The target is a PqqD family protein from Bacillaceae, and the sequence used here may be a single domain of it. Its binding site spans strands with exposed hydrophobic side chains, a cluster of acidic residues and an adjoining helical surface.

Target sequence: MNIKLNKDLIVFEEDEEILLINMKENTFHSLDSISSIIWNKIEEYKQVDDVIKFISENSDGEKKIIRKDITEFIYNLEKVGVIEIDEKV

The binder is a nanobody, numbered sequentially along its chain, that meets this site with all three CDR loops and part of its framework.

Starting nanobody: QVQLVESGGGLVQPGGSLRLSCAASGFSLSSSDILATGWFRQAPGQGLEAVAAILWSSGYTYYADSVKGRFTISRDNSKNTLYLQMNSLRAEDTAVYYCAARRRRRKRLSTGFDYWGQGTLVTVSS

Computed backbone of the complex, before any changes:
């Protein structure tokens, strides 16, 4: 599944946190330091499975729990409109 | 106690200028706990519209397309005050203008602004 960033989104890093700003939709979101790492991989890979694989392989926790958690986070990003998950392959 | 108070609204003719002020108390606009400050407006019968914002660390400014080139957001840290300079005003700029502040939150994903003023009315009419 491909990830497309909202074209009107402005991404800004502040002290290891990320602000996601869309002035056209009047939305301001922020990500904590851990979630900002995930966001950086979303920007880099733009592929759901690649992001999950990277984070799962580079985390010390139980991999099944981490995979579920990262999947939910990516889903929540889509719910707030900062990304779109393309189901076409 | 955190408080934001807007002032400087009023009646102005098309093509005129106004400067809005937002005095902050109970916190510093330059504090690292404040990620962003900005101006929003609400015209009668309309939803809230973001007008301009300034980010804490970088000082980057962002503007709605409808006000780019006409409005300037700025901050005076010595007076703990946020400003909106509005030039070349148009009838469609008529609204109640609010200042707002977004604080740092310790959450994975969080949305919106935390502190809001009561608003100041700007009327652009002949």
């Amino acid at each position: 599944m491909n990830i497309k960033l909202n074209k009107d989104l402005i991404v800004f890093e502040e002290d290891e946190e990320i602000l996601l700003i869309n002035m056209k939709e009047n939305t301001f979101h922020s990500l904590d330091s851990i979630s900002s790492i995930i966001w950086n991989k979303i920007e880099e890979y733009k592929q759901v499975d690649d992001v999950i694989k990277f984070i799962s392989e580079n985390s010390d926790g139980e991999k099944k729990i981490i995979r579920k958690d990262i999947t939910e986070f990516i889903y929540n990003l889509e719910k707030v409109g900062v990304i779109e998950i393309d189901e076409k392959v | 106690q955190v408080q934001l108070v807007e002032s400087g609204g009023g009646l102005v003719q098309p093509g005129g200028s106004l400067r809005l002020s937002c005095a902050a108390s109970g916190f510093s606009l330059s504090s690292s706990d404040i990620l962003a400050t900005g101006w929003f407006r609400q015209a009668p019968g309309q939803g809230l519209e973001a007008v301009a914002a300034i980010l804490w660390s970088s000082g980057y400014t962002y503007y709605a397309d409808s006000v780019k080139g006409r409005f300037t957001i700025s901050r005076d840290n010595s007076k703990n005050t946020l400003y909106l300079q509005m030039n070349s005003l148009r009838a469609e700029d008529t609204a109640v203008y609010y200042c707002a502040a977004r604080r740092r939150r310790r959450k994975r994903l969080s949305t919106g602004f935390d502190y809001w003023g009561q608003g100041t009315l700007v009327t652009v009419s002949s």

The structures and effects on binding described here are a prediction model's estimates, plausible perhaps, but never measured. Each mutant is built on and compared with the template, the best design up to that point.

## Mutant 1: R108Y

The CDR3 replacement R108Y is predicted to be very harmful. In the template, R108 pairs its backbone with target D32, forms a salt bridge with D69 and rests against F73. Tyrosine cannot supply the positive charge, which may explain the loss, but the mutant has no reliable modelled pose in which to check this.

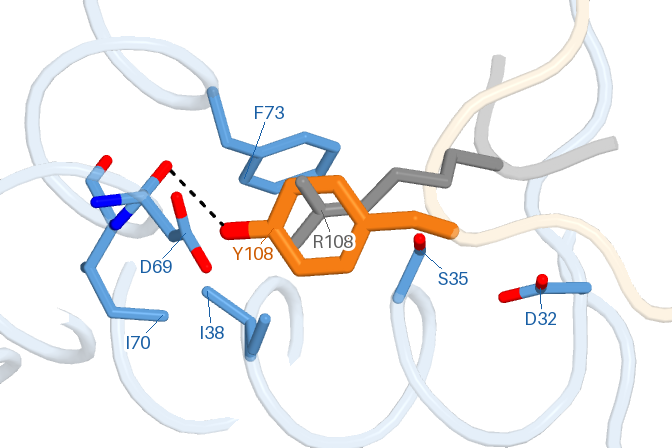
R108Y near target D32, D69 and F73, with the old side chain gray, the new one orange and target residues blue. Dashes in these pictures mark polar contacts in a single prediction; only those that persist from model to model count as bonds in the text.

## Mutant 2: W56S and Y60S

Together, W56S and Y60S in CDR2 are predicted to be helpful, and this mutant becomes the template. W56 only grazes target E14 and D15, and serine still brushes E14. At position 60, serine keeps the tyrosine's contact with target F12.

Nearby, binder S57 gains a hydrogen bond to target D15, and binder L35 and L55 reach E14. Some packing on target F12, L19 and I21 is lost. Smaller side chains may let the loop settle toward the acidic cluster, though neither replacement can be credited alone.

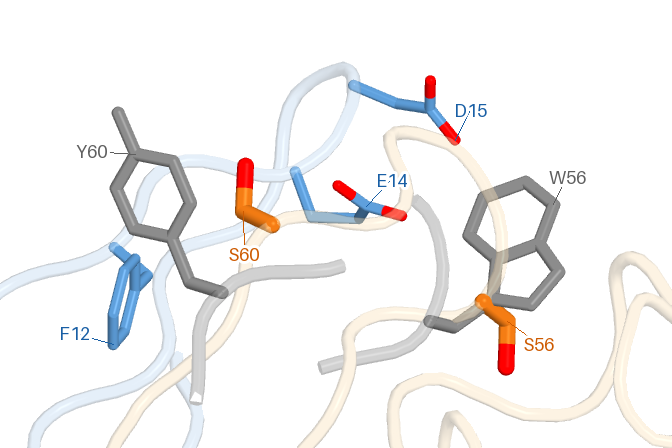
W56S and Y60S with target F12, E14 and D15.

## Mutant 3: R104N

R104N in CDR3 is predicted to be harmful. The arginine forms salt bridges with target D15 and E17, whereas asparagine offers only hydrogen bonding to E17. A short, neutral amide is probably a poorer partner for clustered carboxylates, and new hydrogen bonds from the framework backbone to target N26 do not make up the difference.

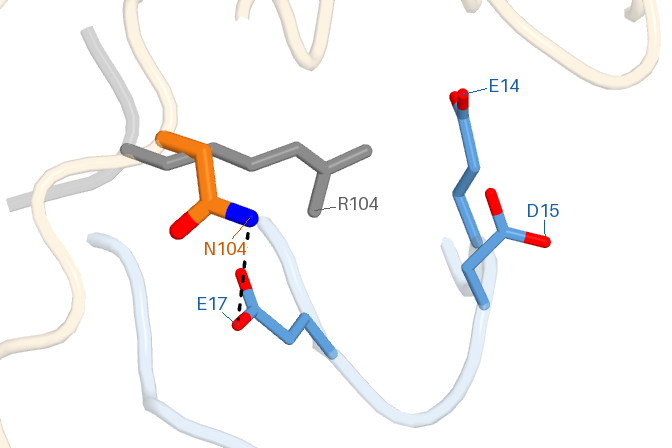
R104N beside target E14, D15 and E17.

## Mutant 4: S60G, Y62R and R102M

The combination of S60G, Y62R and R102M is predicted to be helpful, and all three are carried forward. In CDR2, G60 lets go of target F12, while R62 keeps the tyrosine's contacts with I10 and F12 but not those with I21, M23 and F28. In CDR3, position 102 trades a hydrogen bond to target S30 for packing against L19, F28, H29 and S30.

Flexible, nonpolar methionine plausibly suits this largely hydrophobic strand face. Binder A50 also gains contact with target M23 and N26, however, and the share of each replacement is unknown.

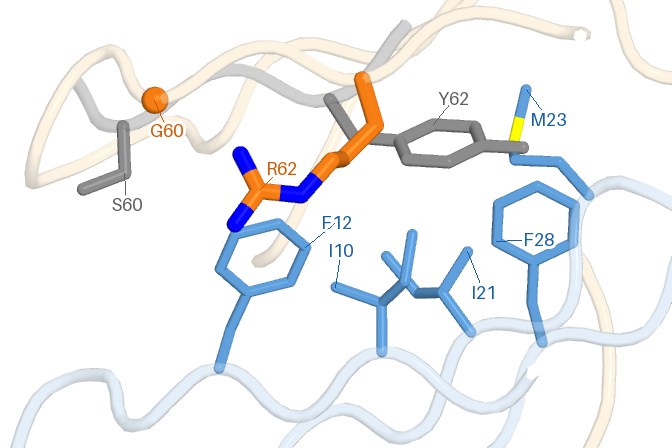
Y62R and S60G with target I10, F12, I21, M23 and F28.

## Mutant 5: F113T

A strongly harmful effect is predicted for F113T. Both side chains touch target F28 from CDR3, but threonine presents much less nonpolar surface than a phenyl ring. Binder A50 also loses its packing against target N26 and F28, suggesting that F113 supports a hydrophobic cluster shared between CDR3 and the framework.

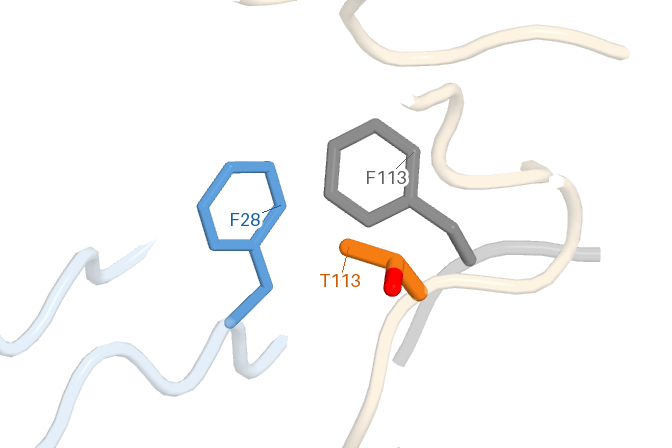
F113T next to target F28.

## Mutant 6: K107P

K107P is predicted to be helpful and joins the template. The lysine's backbone hydrogen-bonds to that of target D32, while proline, which has no amide hydrogen, only skims this residue. That local loss does not explain the gain. Elsewhere in CDR3, R104 acquires a salt bridge to target E14 and a hydrogen bond to its backbone, so proline may favor a loop shape that presents R104 well.

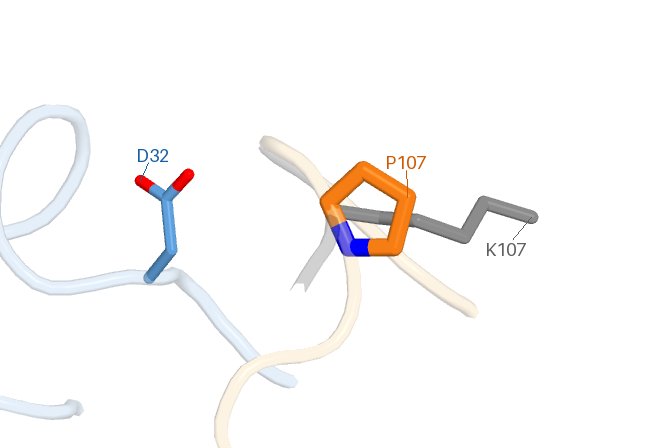
K107P next to target D32.

## Mutant 7: S57R, R106N and R108P

Introducing S57R, R106N and R108P at once is predicted to be very harmful. R57 in CDR2 gains a salt bridge to target D15, but in CDR3, N106 loses the hydrogen bond to S30 and P108 the salt bridge to D69. Binder R104 also gives up its polar bonds to target E14. The CDR3 losses may outweigh the new ion pair, although the three effects cannot be separated here.

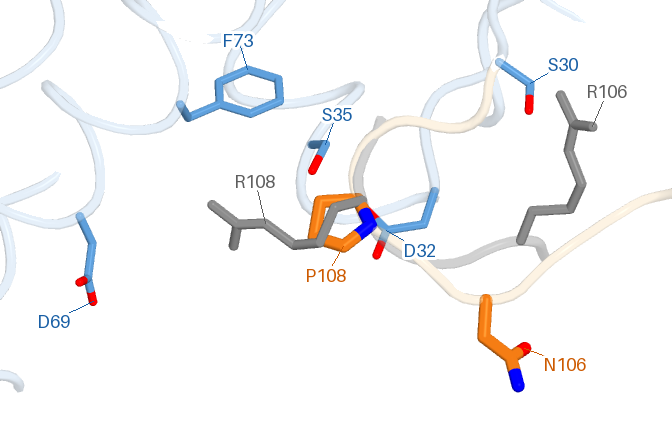
R108P and R106N with target S30, D32, S35, D69 and F73.

## Mutant 8: R108F and L109I

The neighboring replacements R108F and L109I are predicted to do great harm. F108 lies against target F73 and keeps the backbone pairing with D32, but cannot form a salt bridge with D69. L109 nestles among target H29, L31, N76, L77 and V80, of which isoleucine reaches only L31. Either the missing charge or isoleucine's branching close to the backbone could be responsible.

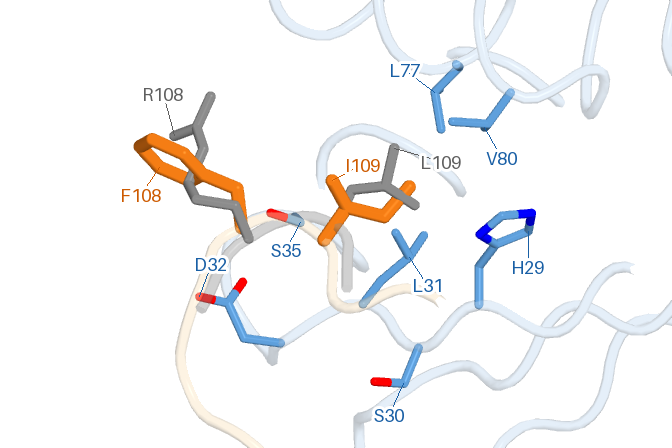
R108F and L109I with target H29, L31, D32, S35, L77 and V80.

## Mutant 9: P107G, R108F and L109I

P107G combined with R108F and L109I is also predicted to be very harmful. Glycine, like proline, makes only glancing contact with target D32. This time I109 reaches target L31, F73, N76 and L77, yet the fuller packing brings no rescue. The salt bridge to D69 is still absent, and glycine may add a cost by loosening the loop.

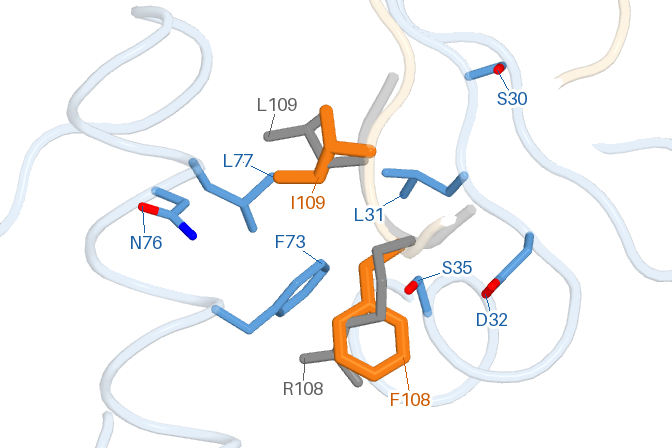
R108F and L109I with target L31, D32, F73, N76 and L77.

## Mutant 10: R104Q and S110R

The pair R104Q and S110R is predicted to be severely harmful. In the template, R104 forms salt bridges with target E14 and D15, and S110 lies backbone to backbone with S30. Glutamine removes the charge at the first site, and arginine may crowd the second. Both explanations are tentative, since this mutant cannot be placed on the target with confidence.

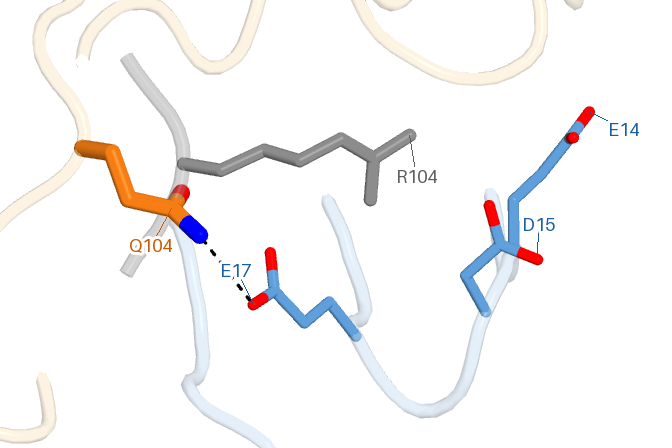
R104Q with target E14, D15 and E17.

## Mutant 11: R62Y, R106N and R108P

With R62Y, R106N and R108P, the predicted effect is very harmful. The restored tyrosine keeps contact with target I10 and M23 and exchanges F12 for I21. As in mutant 7, N106 and P108 lose the arginines' bonds to target S30 and D69. A similar result with a different CDR2 replacement casts suspicion on the shared CDR3 pair.

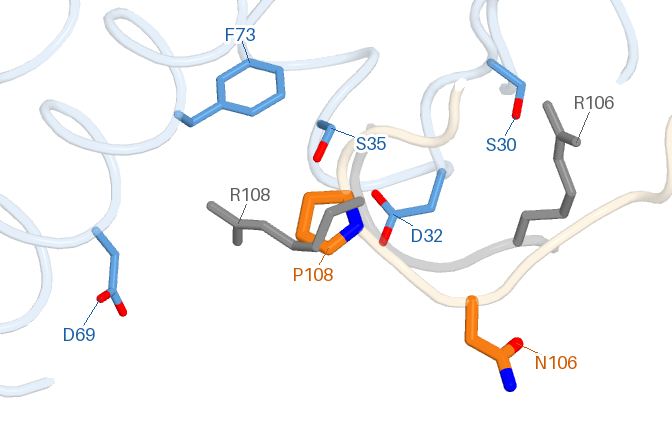
R106N and R108P beside target S30, D32, S35, D69 and F73.

## Mutant 12: S57R, R108P and T111S

S57R, R108P and T111S are jointly predicted to be highly harmful. R57 again pairs with target D15. S111 keeps the hydrogen bond to target H29 but, lacking threonine's methyl group, no longer packs against it. P108 again forfeits the salt bridge to D69, and retaining binder R106 is not enough to protect this combination.

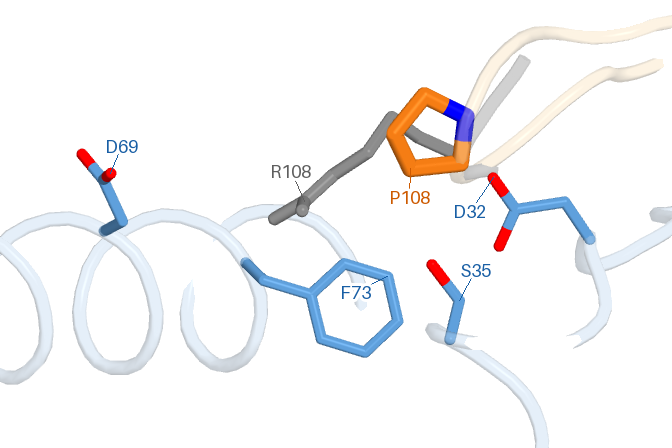
R108P with target D32, S35, D69 and F73.

## Mutant 13: S57H and R105F

Pairing S57H with R105F is predicted to be very harmful. Histidine preserves the serine's hydrogen bonds to target E14 and D15. R105 bonds through its backbone to target E17, whereas F105 finds no lasting contact, and neighboring R106 loses its bond to target S30. Phenylalanine may disturb CDR3 or remove useful charge near the acidic cluster, but a cost from the bulkier histidine cannot be excluded.

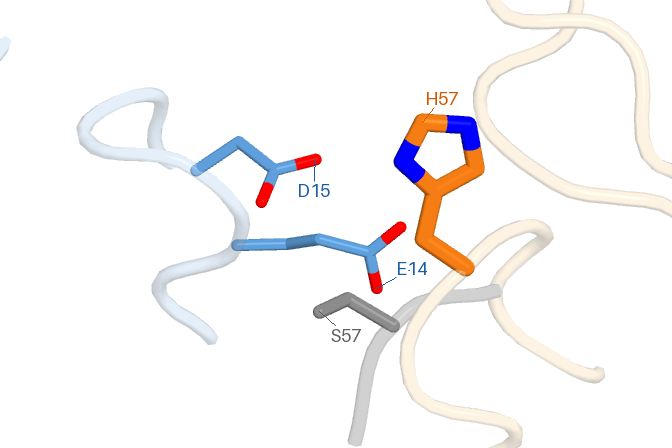
S57H beside target E14 and D15.

## Mutant 14: R104N

On the present template, R104N is predicted to be very harmful, more so than in mutant 3. R104 now holds target E14 by both side chain and backbone, as well as pairing with D15, and with asparagine no dependable pose emerges. The interface seems to have grown more reliant on this arginine.

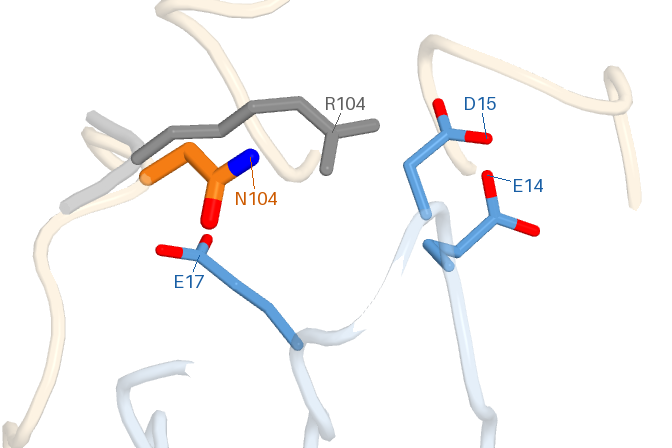
R104N laid onto the template's pose, with target E14, D15 and E17.

## Mutant 15: R108P

Taken alone, R108P is predicted to be very harmful. Proline retains backbone pairing with target D32 and adds a backbone hydrogen bond to S35, but the salt bridge to D69 disappears while little else changes. This replacement could therefore suffice to explain mutants 7, 11 and 12. Tyrosine, phenylalanine and proline all lack arginine's charge, which makes its loss the simplest common explanation at this position.

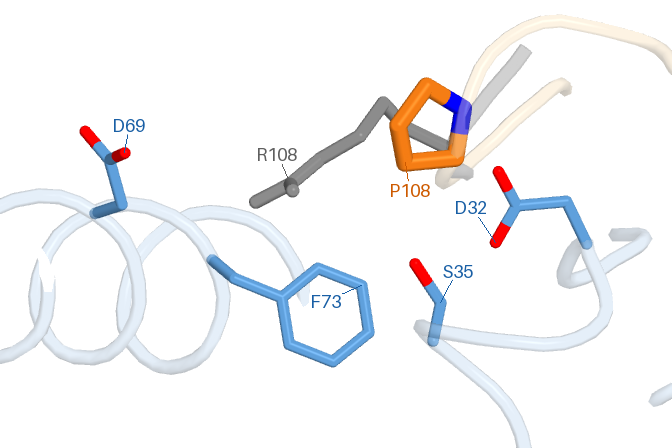
R108P near target D32, S35, D69 and F73.

## Mutant 16: S58N

S58N in CDR2 is predicted to be harmless but of no clear benefit, so the template keeps serine. S58 hydrogen-bonds to target E14, while asparagine makes no persistent contact. Binder S56 picks up a hydrogen bond to E14, which may compensate.

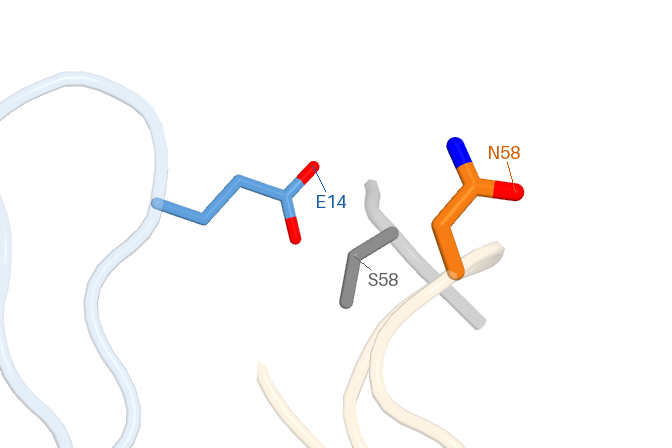
S58N beside target E14.

## What the target favors

The best design is mutant 6, which carries W56S, Y60G (by way of serine), Y62R, R102M and K107P. It is predicted to be a far better binder than the starting nanobody.

Final nanobody: QVQLVESGGGLVQPGGSLRLSCAASGFSLSSSDILATGWFRQAPGQGLEAVAAILSSSGGTRYADSVKGRFTISRDNSKNTLYLQMNSLRAEDTAVYYCAAMRRRRPRLSTGFDYWGQGTLVTVSS

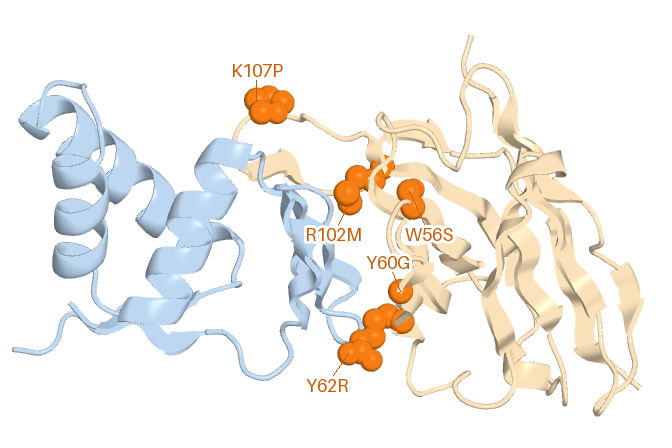
The whole final complex, with the target pale blue, the binder pale orange and side chains that differ from the start as orange spheres.

The predictions favor a CDR3 that runs backbone to backbone along target F28, S30 and D32, anchored by long, positive side chains: R104 at target E14 and D15, and R108 at target D69. They also favor a large aromatic residue, F113, against target F28. Single replacements support all three of these side chains.

Evidence from combined replacements is less direct, but it points to leucine at binder position 109 between target L31 and the helical surface, methionine at 102 over target L19 and F28, and small residues at 56 and 60. Proline is preferred to lysine at 107 despite making little contact, and position 58 accepts either serine or asparagine.

The changes to avoid are removing the charge at 104 or 108 and shrinking 113, with caution also due for bulky residues at 57 or 110 and for loss of the arginines at 105 or 106. In these models, extra packing or hydrogen bonds nearby do not substitute for the salt bridges of R104 and R108.